# Amino acid replacements in a minibinder against an RlpA-like protein

The target was the RlpA-like protein double-psi beta-barrel domain-containing protein from Candidatus Kaiserbacteria.

Target sequence: MKKTYVVVMAAISYLALTTTTYARVETCMASWYGPGFNGRLMANGRPFNQDNPNLAAHKSLPFGTKLVITNLNNGKTHKTTVTDRGPYVKGRCVDVSRAGAIKLGFISRGHTRVRVQIVK

Starting minibinder sequence: MSAIEKFKRRVGLGLGSRLYEDAKNEGIDLENDDAILSDEDIIKLLKILMKYGVLEDEEDVEEFAEKVIDKNVTVKEFLEKLEEFVQ

Predicted complex (target, then binder):
Amino acid sequence: MKKTYVVVMAAISYLALTTTTYARVETCMASWYGPGFNGRLMANGRPFNQDNPNLAAHKSLPFGTKLVITNLNNGKTHKTTVTDRGPYVKGRCVDVSRAGAIKLGFISRGHTRVRVQIVK
Amino acid sequence: MSAIEKFKRRVGLGLGSRLYEDAKNEGIDLENDDAILSDEDIIKLLKILMKYGVLEDEEDVEEFAEKVIDKNVTVKEFLEKLEEFVQ
């Protein structure tokens, strides 16, 4: 009897959470990752290159998902593709290559608040 | 495929490669799946995870340490528990 109640309560909580988390737009902190990783394989099996602006890490979005990232500090935007997993830091939802950070204008700061939108 | 290679493919390059390289620099061989990690080595690994912000505060450290300290975990088990923790 108690197991049935727990499963029902967990399912209700999951439904509410998944409804909220399926929004196509996220606001979070972004960072970039860079030198030392060139040639190493990303989670999608392809080699990382810091000069390729068309790669991004996201914890759960399918590989190949197209993103528009807006730097909320300066308004710059950049279109990129999910190719890797992570980050796993509270409040951070996306990492970009060095080239991506240059396009978004936060290379020297190392991180910035962003809006992440899924685009097909 | 070794546990560290599976880990890298599942958690991504940023965490996987940073942990591997920093652990190697501390003398910890994450390629030996069945090696039992000493508590001293685990403390070093926790510090690496703090360095990269995976364990942000004392609560995170305590929560994850409870899963790995005094448990005689192998390298493989440590990586599996870490993957679960960050997911």

All structures and outcomes described here were predicted by computation, and none was verified by measurement.

Mutant 1. The starting design served as the first parent and received two replacements, R10K and S17E. Binder Arg10, in helix 1, only grazed target Arg85 and Tyr88, while Ser17, in helix 2, rested against target Phe37. The mutant was predicted to associate with the target more readily than the parent. Lys10 remained as peripheral as the arginine, but Glu17 lay against both Phe37 and Arg40 of the target and formed a salt bridge with the latter. Binder Arg18 also gained a hydrogen bond to the backbone of target Tyr33. The new charge pair may have helped, although neither replacement was tested alone. Both were carried forward.

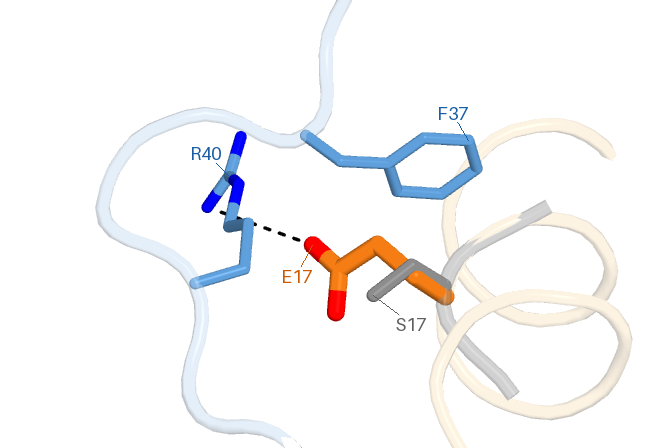
The S17E replacement near target Phe37 and Arg40, with the old side chain in gray, the new one in orange and target residues in blue. Each close-up shows one of several predicted models, with close polar atoms joined by dashes; the description keeps to bonds found in a majority of the models.

Mutant 2. K10D reversed the charge of binder Lys10, which lay at the fringe of target Arg85 and Tyr88. The prediction was for a far poorer binder than the parent. No reliable bound arrangement emerged, so contacts could not explain the loss. Aspartate is less favorable within a helix than lysine or arginine and may have unsettled helix 1. Lys10 was retained.

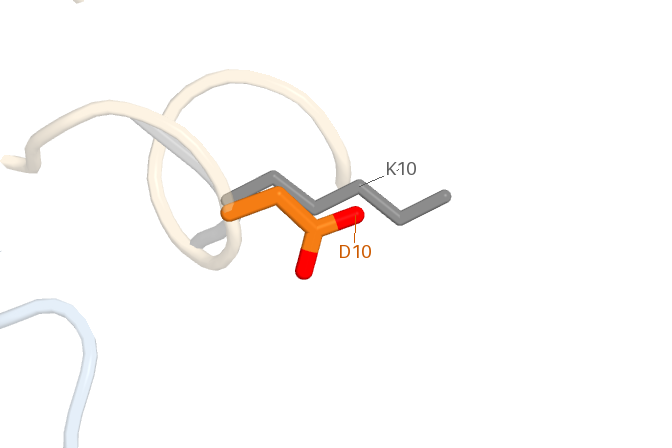
The K10D mutant laid onto the parent's pose, with no target residue near enough to be drawn.

Mutant 3. V11R replaced a helix 1 valine that lay against target Tyr88 and made a backbone hydrogen bond to it. With V11R, the binder was expected to hold the target far less avidly, and it could not be placed with confidence. A compact, nonpolar side chain suits an aromatic neighbor, and the long, charged arginine probably fitted this site poorly. The parent was kept.

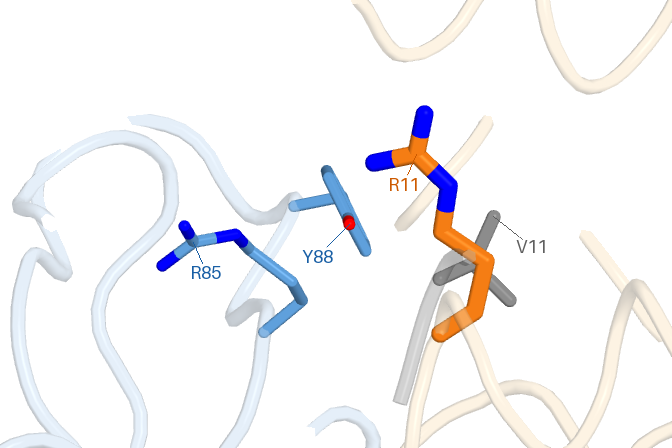
The V11R mutant laid onto the parent's pose, beside target Arg85 and Tyr88.

Mutant 4. G14R added a side chain in helix 2, where binder Gly14 had no consistent contact with the target. This mutant was computed to associate more readily than the parent. Arg14 formed a salt bridge with target Asp95, packed against that residue and Tyr33, and hydrogen-bonded to target Ser31 and the backbone of Trp32. Elsewhere, binder Leu13 lost contact with target Leu41, and binder Arg18 lost its bond to the Tyr33 backbone. Arginine combines long reach with a charged tip rich in hydrogen-bond donors, and its new interactions apparently outweighed both these losses and the nearby positive charge of target Arg92. The mutant became the parent.

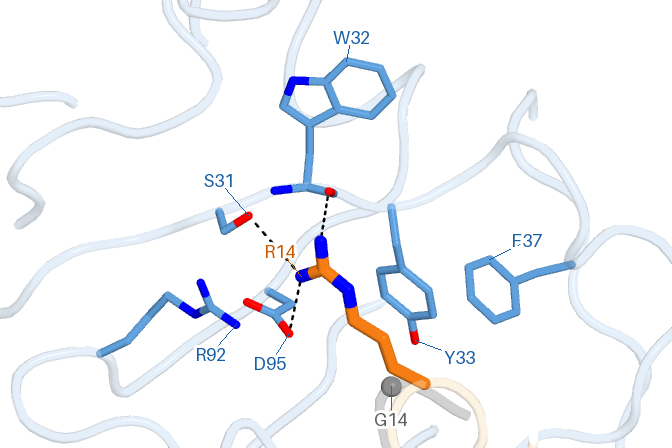
The G14R replacement among target Ser31, Trp32, Tyr33, Phe37, Arg92 and Asp95.

Mutant 5. E21P changed Glu21 in helix 2, which had formed a salt bridge with target Arg40 in the starting design but only brushed it in the parent. The replacement gave a much poorer predicted binder. Pro21 made no lasting target contact. Because proline lacks the backbone amide hydrogen needed for helical hydrogen bonding, distortion of helix 2 was a likelier cause than loss of so faint a contact. E21P was discarded.

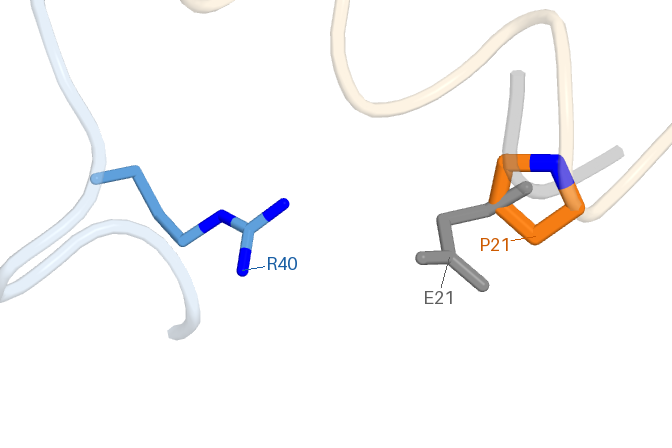
The E21P replacement near target Arg40.

Mutant 6. V11Q placed glutamine at binder Val11, the residue that packed against and hydrogen-bonded to target Tyr88. With V11Q, the binder was predicted to bind far less avidly than the parent, and no dependable complex was obtained. Since neutral glutamine fared like arginine, charge alone was an unlikely explanation. The site more probably required a short, nonpolar side chain. Val11 stayed.

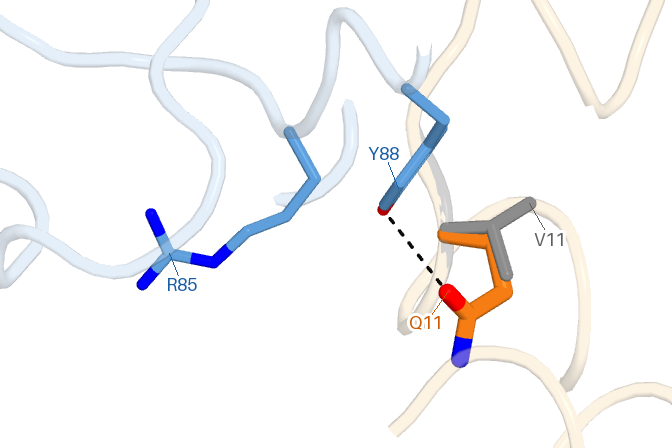
The V11Q replacement beside target Arg85 and Tyr88.

Mutant 7. E56R and D60L replaced two acidic binder residues near target Lys90. Glu56, in a loop, lay against the lysine, whereas Asp60, in helix 4, scarcely reached it. The double mutant was modelled as associating less readily than the parent. Arg56 still packed against Lys90 and added a hydrogen bond to its backbone, but Leu60 had no persistent partner. Removing negative charge and adding positive charge beside a lysine plausibly cost more than the new bond returned, though the share of each replacement was unresolved. Neither was kept.

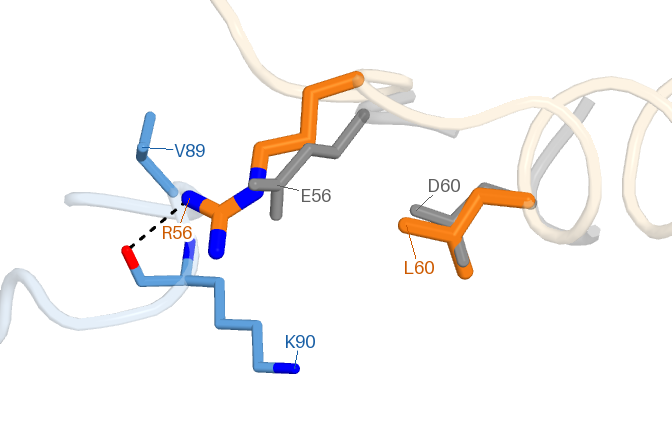
The E56R and D60L replacements with target Val89 and Lys90.

Mutant 8. R14H and L15Q altered neighbors in helix 2. Binder Arg14 had engaged target Ser31, Trp32, Tyr33 and Asp95, and Leu15 had leaned on target Tyr88. Together the replacements were predicted to make a far poorer binder, whose position on the target was uncertain. Histidine, shorter and mostly uncharged, was unlikely to preserve the salt bridge, while glutamine offered a more polar surface to the tyrosine ring. Either could have been responsible, and both were dropped.

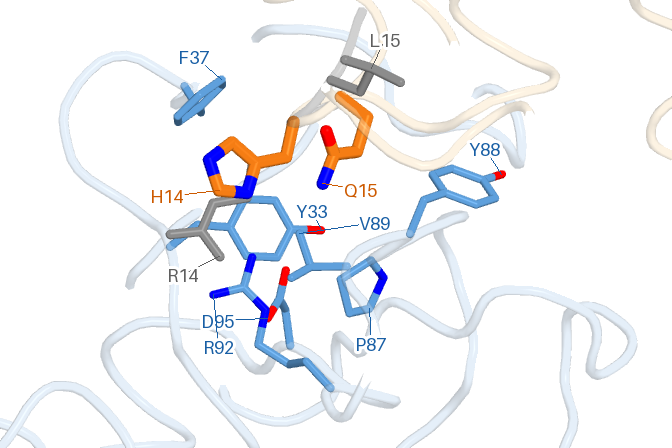
The R14H and L15Q replacements with target residues including Tyr33, Phe37, Tyr88, Arg92 and Asp95.

Mutant 9. L13I and L15V exchanged two helix 2 leucines for other hydrophobic residues. Binder Leu13 nestled among target Tyr33, Phe37, Arg40, Met42 and Phe48 and made a backbone hydrogen bond to Asp84, while Leu15 contacted target Tyr88. With this pair, the binder was expected to bind much less avidly, and no trustworthy binding mode was found. Isoleucine and valine branch close to the backbone, which alters their packing and suits a helix less well. Hydrophobicity alone therefore seemed insufficient at one or both positions. The leucines were retained.

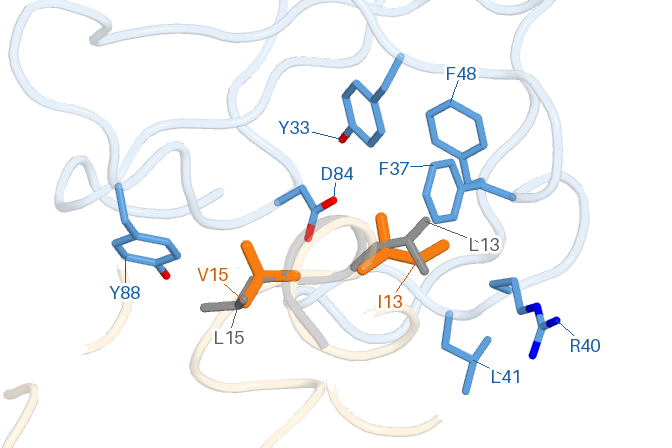
The L13I and L15V replacements with target Tyr33, Phe37, Arg40, Leu41, Phe48, Asp84 and Tyr88.

Mutant 10. Q87S shortened the binder's C-terminal Gln87, which made only glancing contact with target Lys59 in the parent. The mutant was predicted to associate about as readily as the parent. Ser87 touched Lys59 just as lightly, suggesting that neither side chain contributed much. The replacement was not adopted.

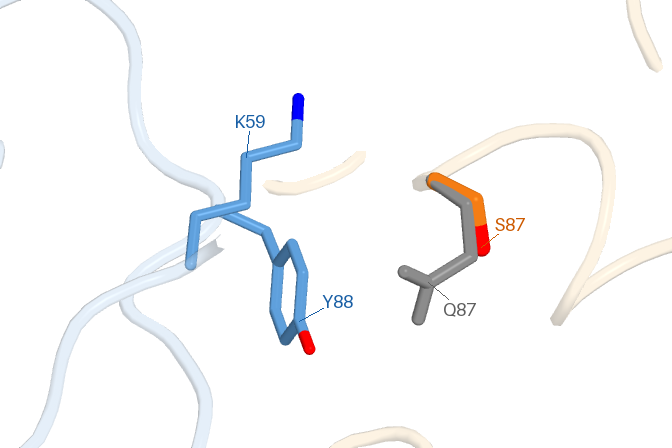
The Q87S replacement near target Lys59 and Tyr88.

Mutant 11. L13D introduced an acid at binder Leu13, which occupied the pocket formed by target Tyr33, Phe37, Arg40, Met42 and Phe48. The computed result was a far poorer binder than the parent, with no well-defined complex. Stripping water from a carboxylate in largely nonpolar surroundings is costly, and the nearby Arg40 presumably could not compensate. The parent was unchanged.

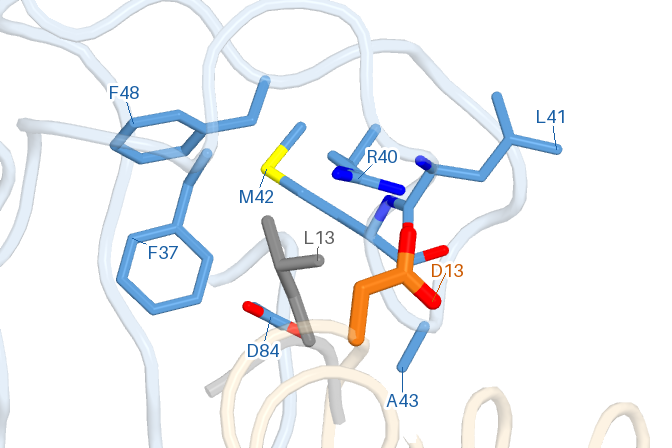
The L13D mutant laid onto the parent's pose, among target Phe37, Arg40, Leu41, Met42, Ala43, Phe48 and Asp84.

Mutant 12. L15Y and G53L enlarged two binder residues. Leu15 had packed against target Tyr88, and Gly53, in a loop, had skimmed target Tyr88 and Val89. With these replacements, the binder was predicted to bind far less avidly. Tyr15 lay along target Gly86, Pro87 and Tyr88 and hydrogen-bonded to Asp95. Binder Leu53 and Glu56 settled against target Val89, and binder Arg14 reached target Phe37, but Leu13 lost its contact with target Tyr33. The added contacts were thus a poor guide to the outcome. Extra bulk may have shifted Leu13 in its pocket, or the loop may have needed the flexibility of glycine. Neither replacement was carried forward.

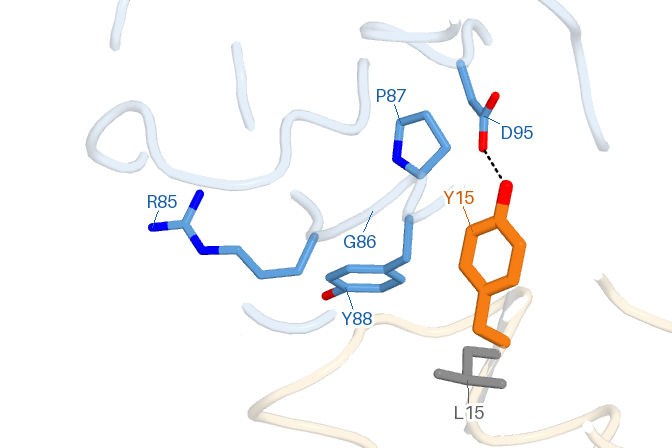
The L15Y replacement beside target Arg85, Gly86, Pro87, Tyr88 and Asp95.

Mutant 13. G12W and L13A changed adjacent binder residues. Gly12, in the loop before helix 2, lightly touched target Ala43, Asp84 and Arg85, while Leu13 filled the pocket around target Phe37 and Met42. The mutant was computed to associate far less readily than the parent, and its bound position could not be established. Alanine probably left the pocket underfilled, and tryptophan may have crowded the turn, but the effects could not be separated. Both were set aside.

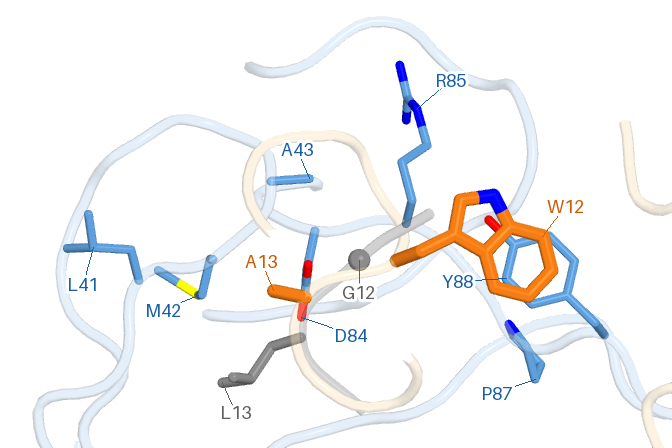
The G12W and L13A mutant laid onto the parent's pose, with target Leu41, Met42, Ala43, Asp84, Arg85, Pro87 and Tyr88.

Mutant 14. D39N neutralized binder Asp39, a helix 3 residue with no regular target contact. The replacement was predicted to yield a better binder than the parent. Asn39 made no regular contact either, so the interface offered no direct explanation. An effect on overall charge or on the binder's own fold was possible. This mutant became the parent.

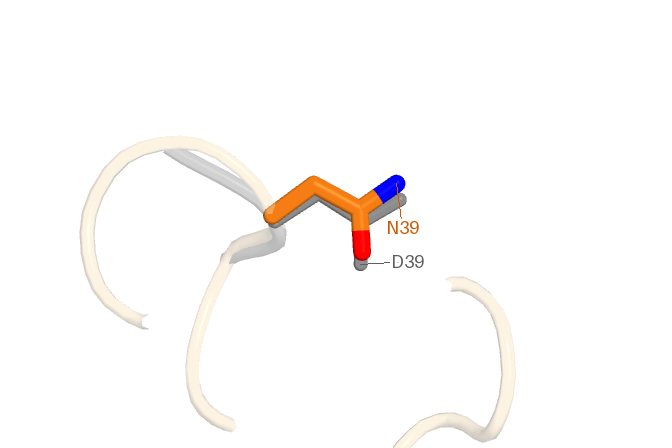
The D39N replacement, with no target residue close enough to be shown.

Mutant 15. D60Y put an aromatic residue at binder Asp60, which in the current parent formed a salt bridge with target Lys90. With D60Y, the binder was expected to bind less avidly. Tyr60 found no stable contact, binder Glu56 no longer packed against Lys90, and binder Asp57 lost its own salt bridge to that lysine. Together with mutant 7, this suggested that the acidic residues held Lys90 as a group. Asp60 was retained.

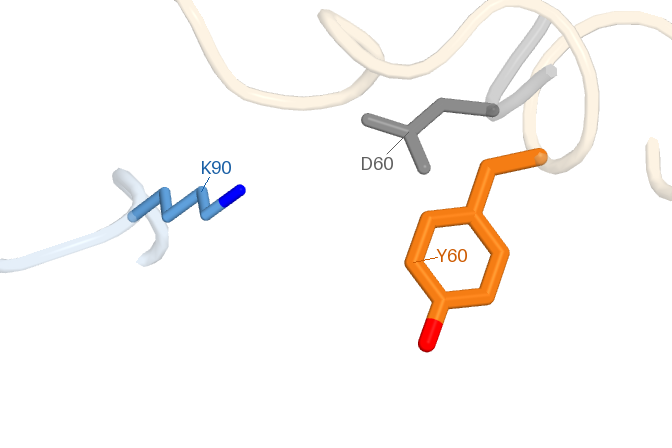
The D60Y replacement near target Lys90.

Mutant 16. E17S restored the original serine in helix 2, and E21D shortened the acid one turn further along. In the parent, binder Glu17 lay against target Phe37 and Arg40 without its earlier salt bridge, and Glu21 only grazed Arg40. The mutant was predicted to associate more readily than the parent. Ser17 kept contact with Phe37 and Arg40, Asp21 formed a salt bridge with Arg40, and binder Arg14 gained contact with Phe37. As in mutant 1, improvement coincided with a new acidic partner for Arg40, so the pairing may have mattered more than which position supplied it. Neither replacement was isolated, and both were kept.

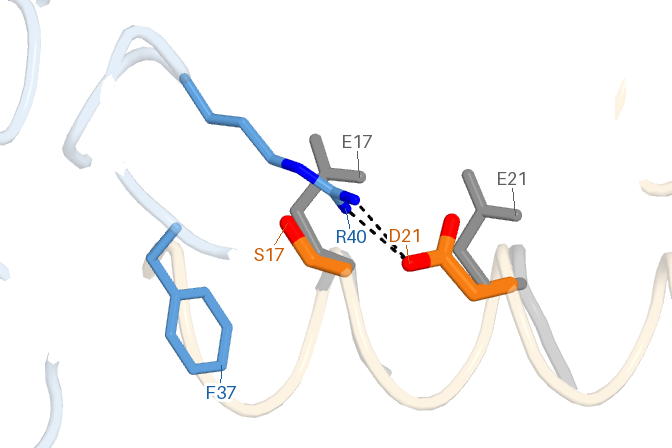
The E17S and E21D replacements beside target Phe37 and Arg40.

Mutant 16 was the best design overall. It differed from the start by R10K, G14R, E21D and D39N, and it was predicted to bind far better, through a confidently modelled interface.

Final sequence: MSAIEKFKRKVGLRLGSRLYDDAKNEGIDLENDDAILSNEDIIKLLKILMKYGVLEDEEDVEEFAEKVIDKNVTVKEFLEKLEEFVQ

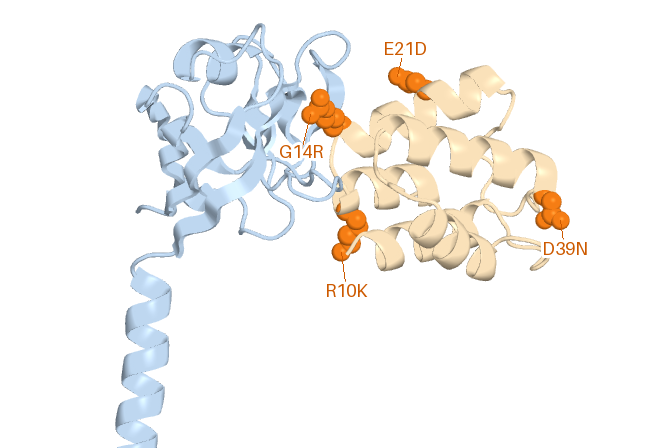
The whole final complex, with the target in pale blue, the binder in pale orange and side chains that differ from the start as orange spheres.

Taken together, the predictions favored a binder with a closely fitted nonpolar core. Binder Leu13 occupied the pocket of target Tyr33, Phe37, Arg40, Met42 and Phe48, while Val11, Leu15 and the untested Val86 packed against target Tyr88. Backbone hydrogen bonds from binder positions 11, 13 and 86 reached target Tyr88, Asp84 and Lys59, respectively.

Around this core, the predictions favored complementary charges: arginine at binder position 14 to reach target Asp95, Ser31 and Trp32, an acid in helix 2 such as Asp21 to pair with target Arg40, and acids at positions 56, 57 and 60 around target Lys90. Asparagine was preferred to aspartate at position 39 for no evident reason, and position 87 accepted serine as well as glutamine.

The predictions disfavored aspartate at binder position 10 or 13, long polar side chains at 11, proline at 21 and removal of the acids facing target Lys90. Paired replacements that changed size, branching or polarity at positions 12 to 15, in one case together with Gly53, were also strongly disfavored, even when they added contacts.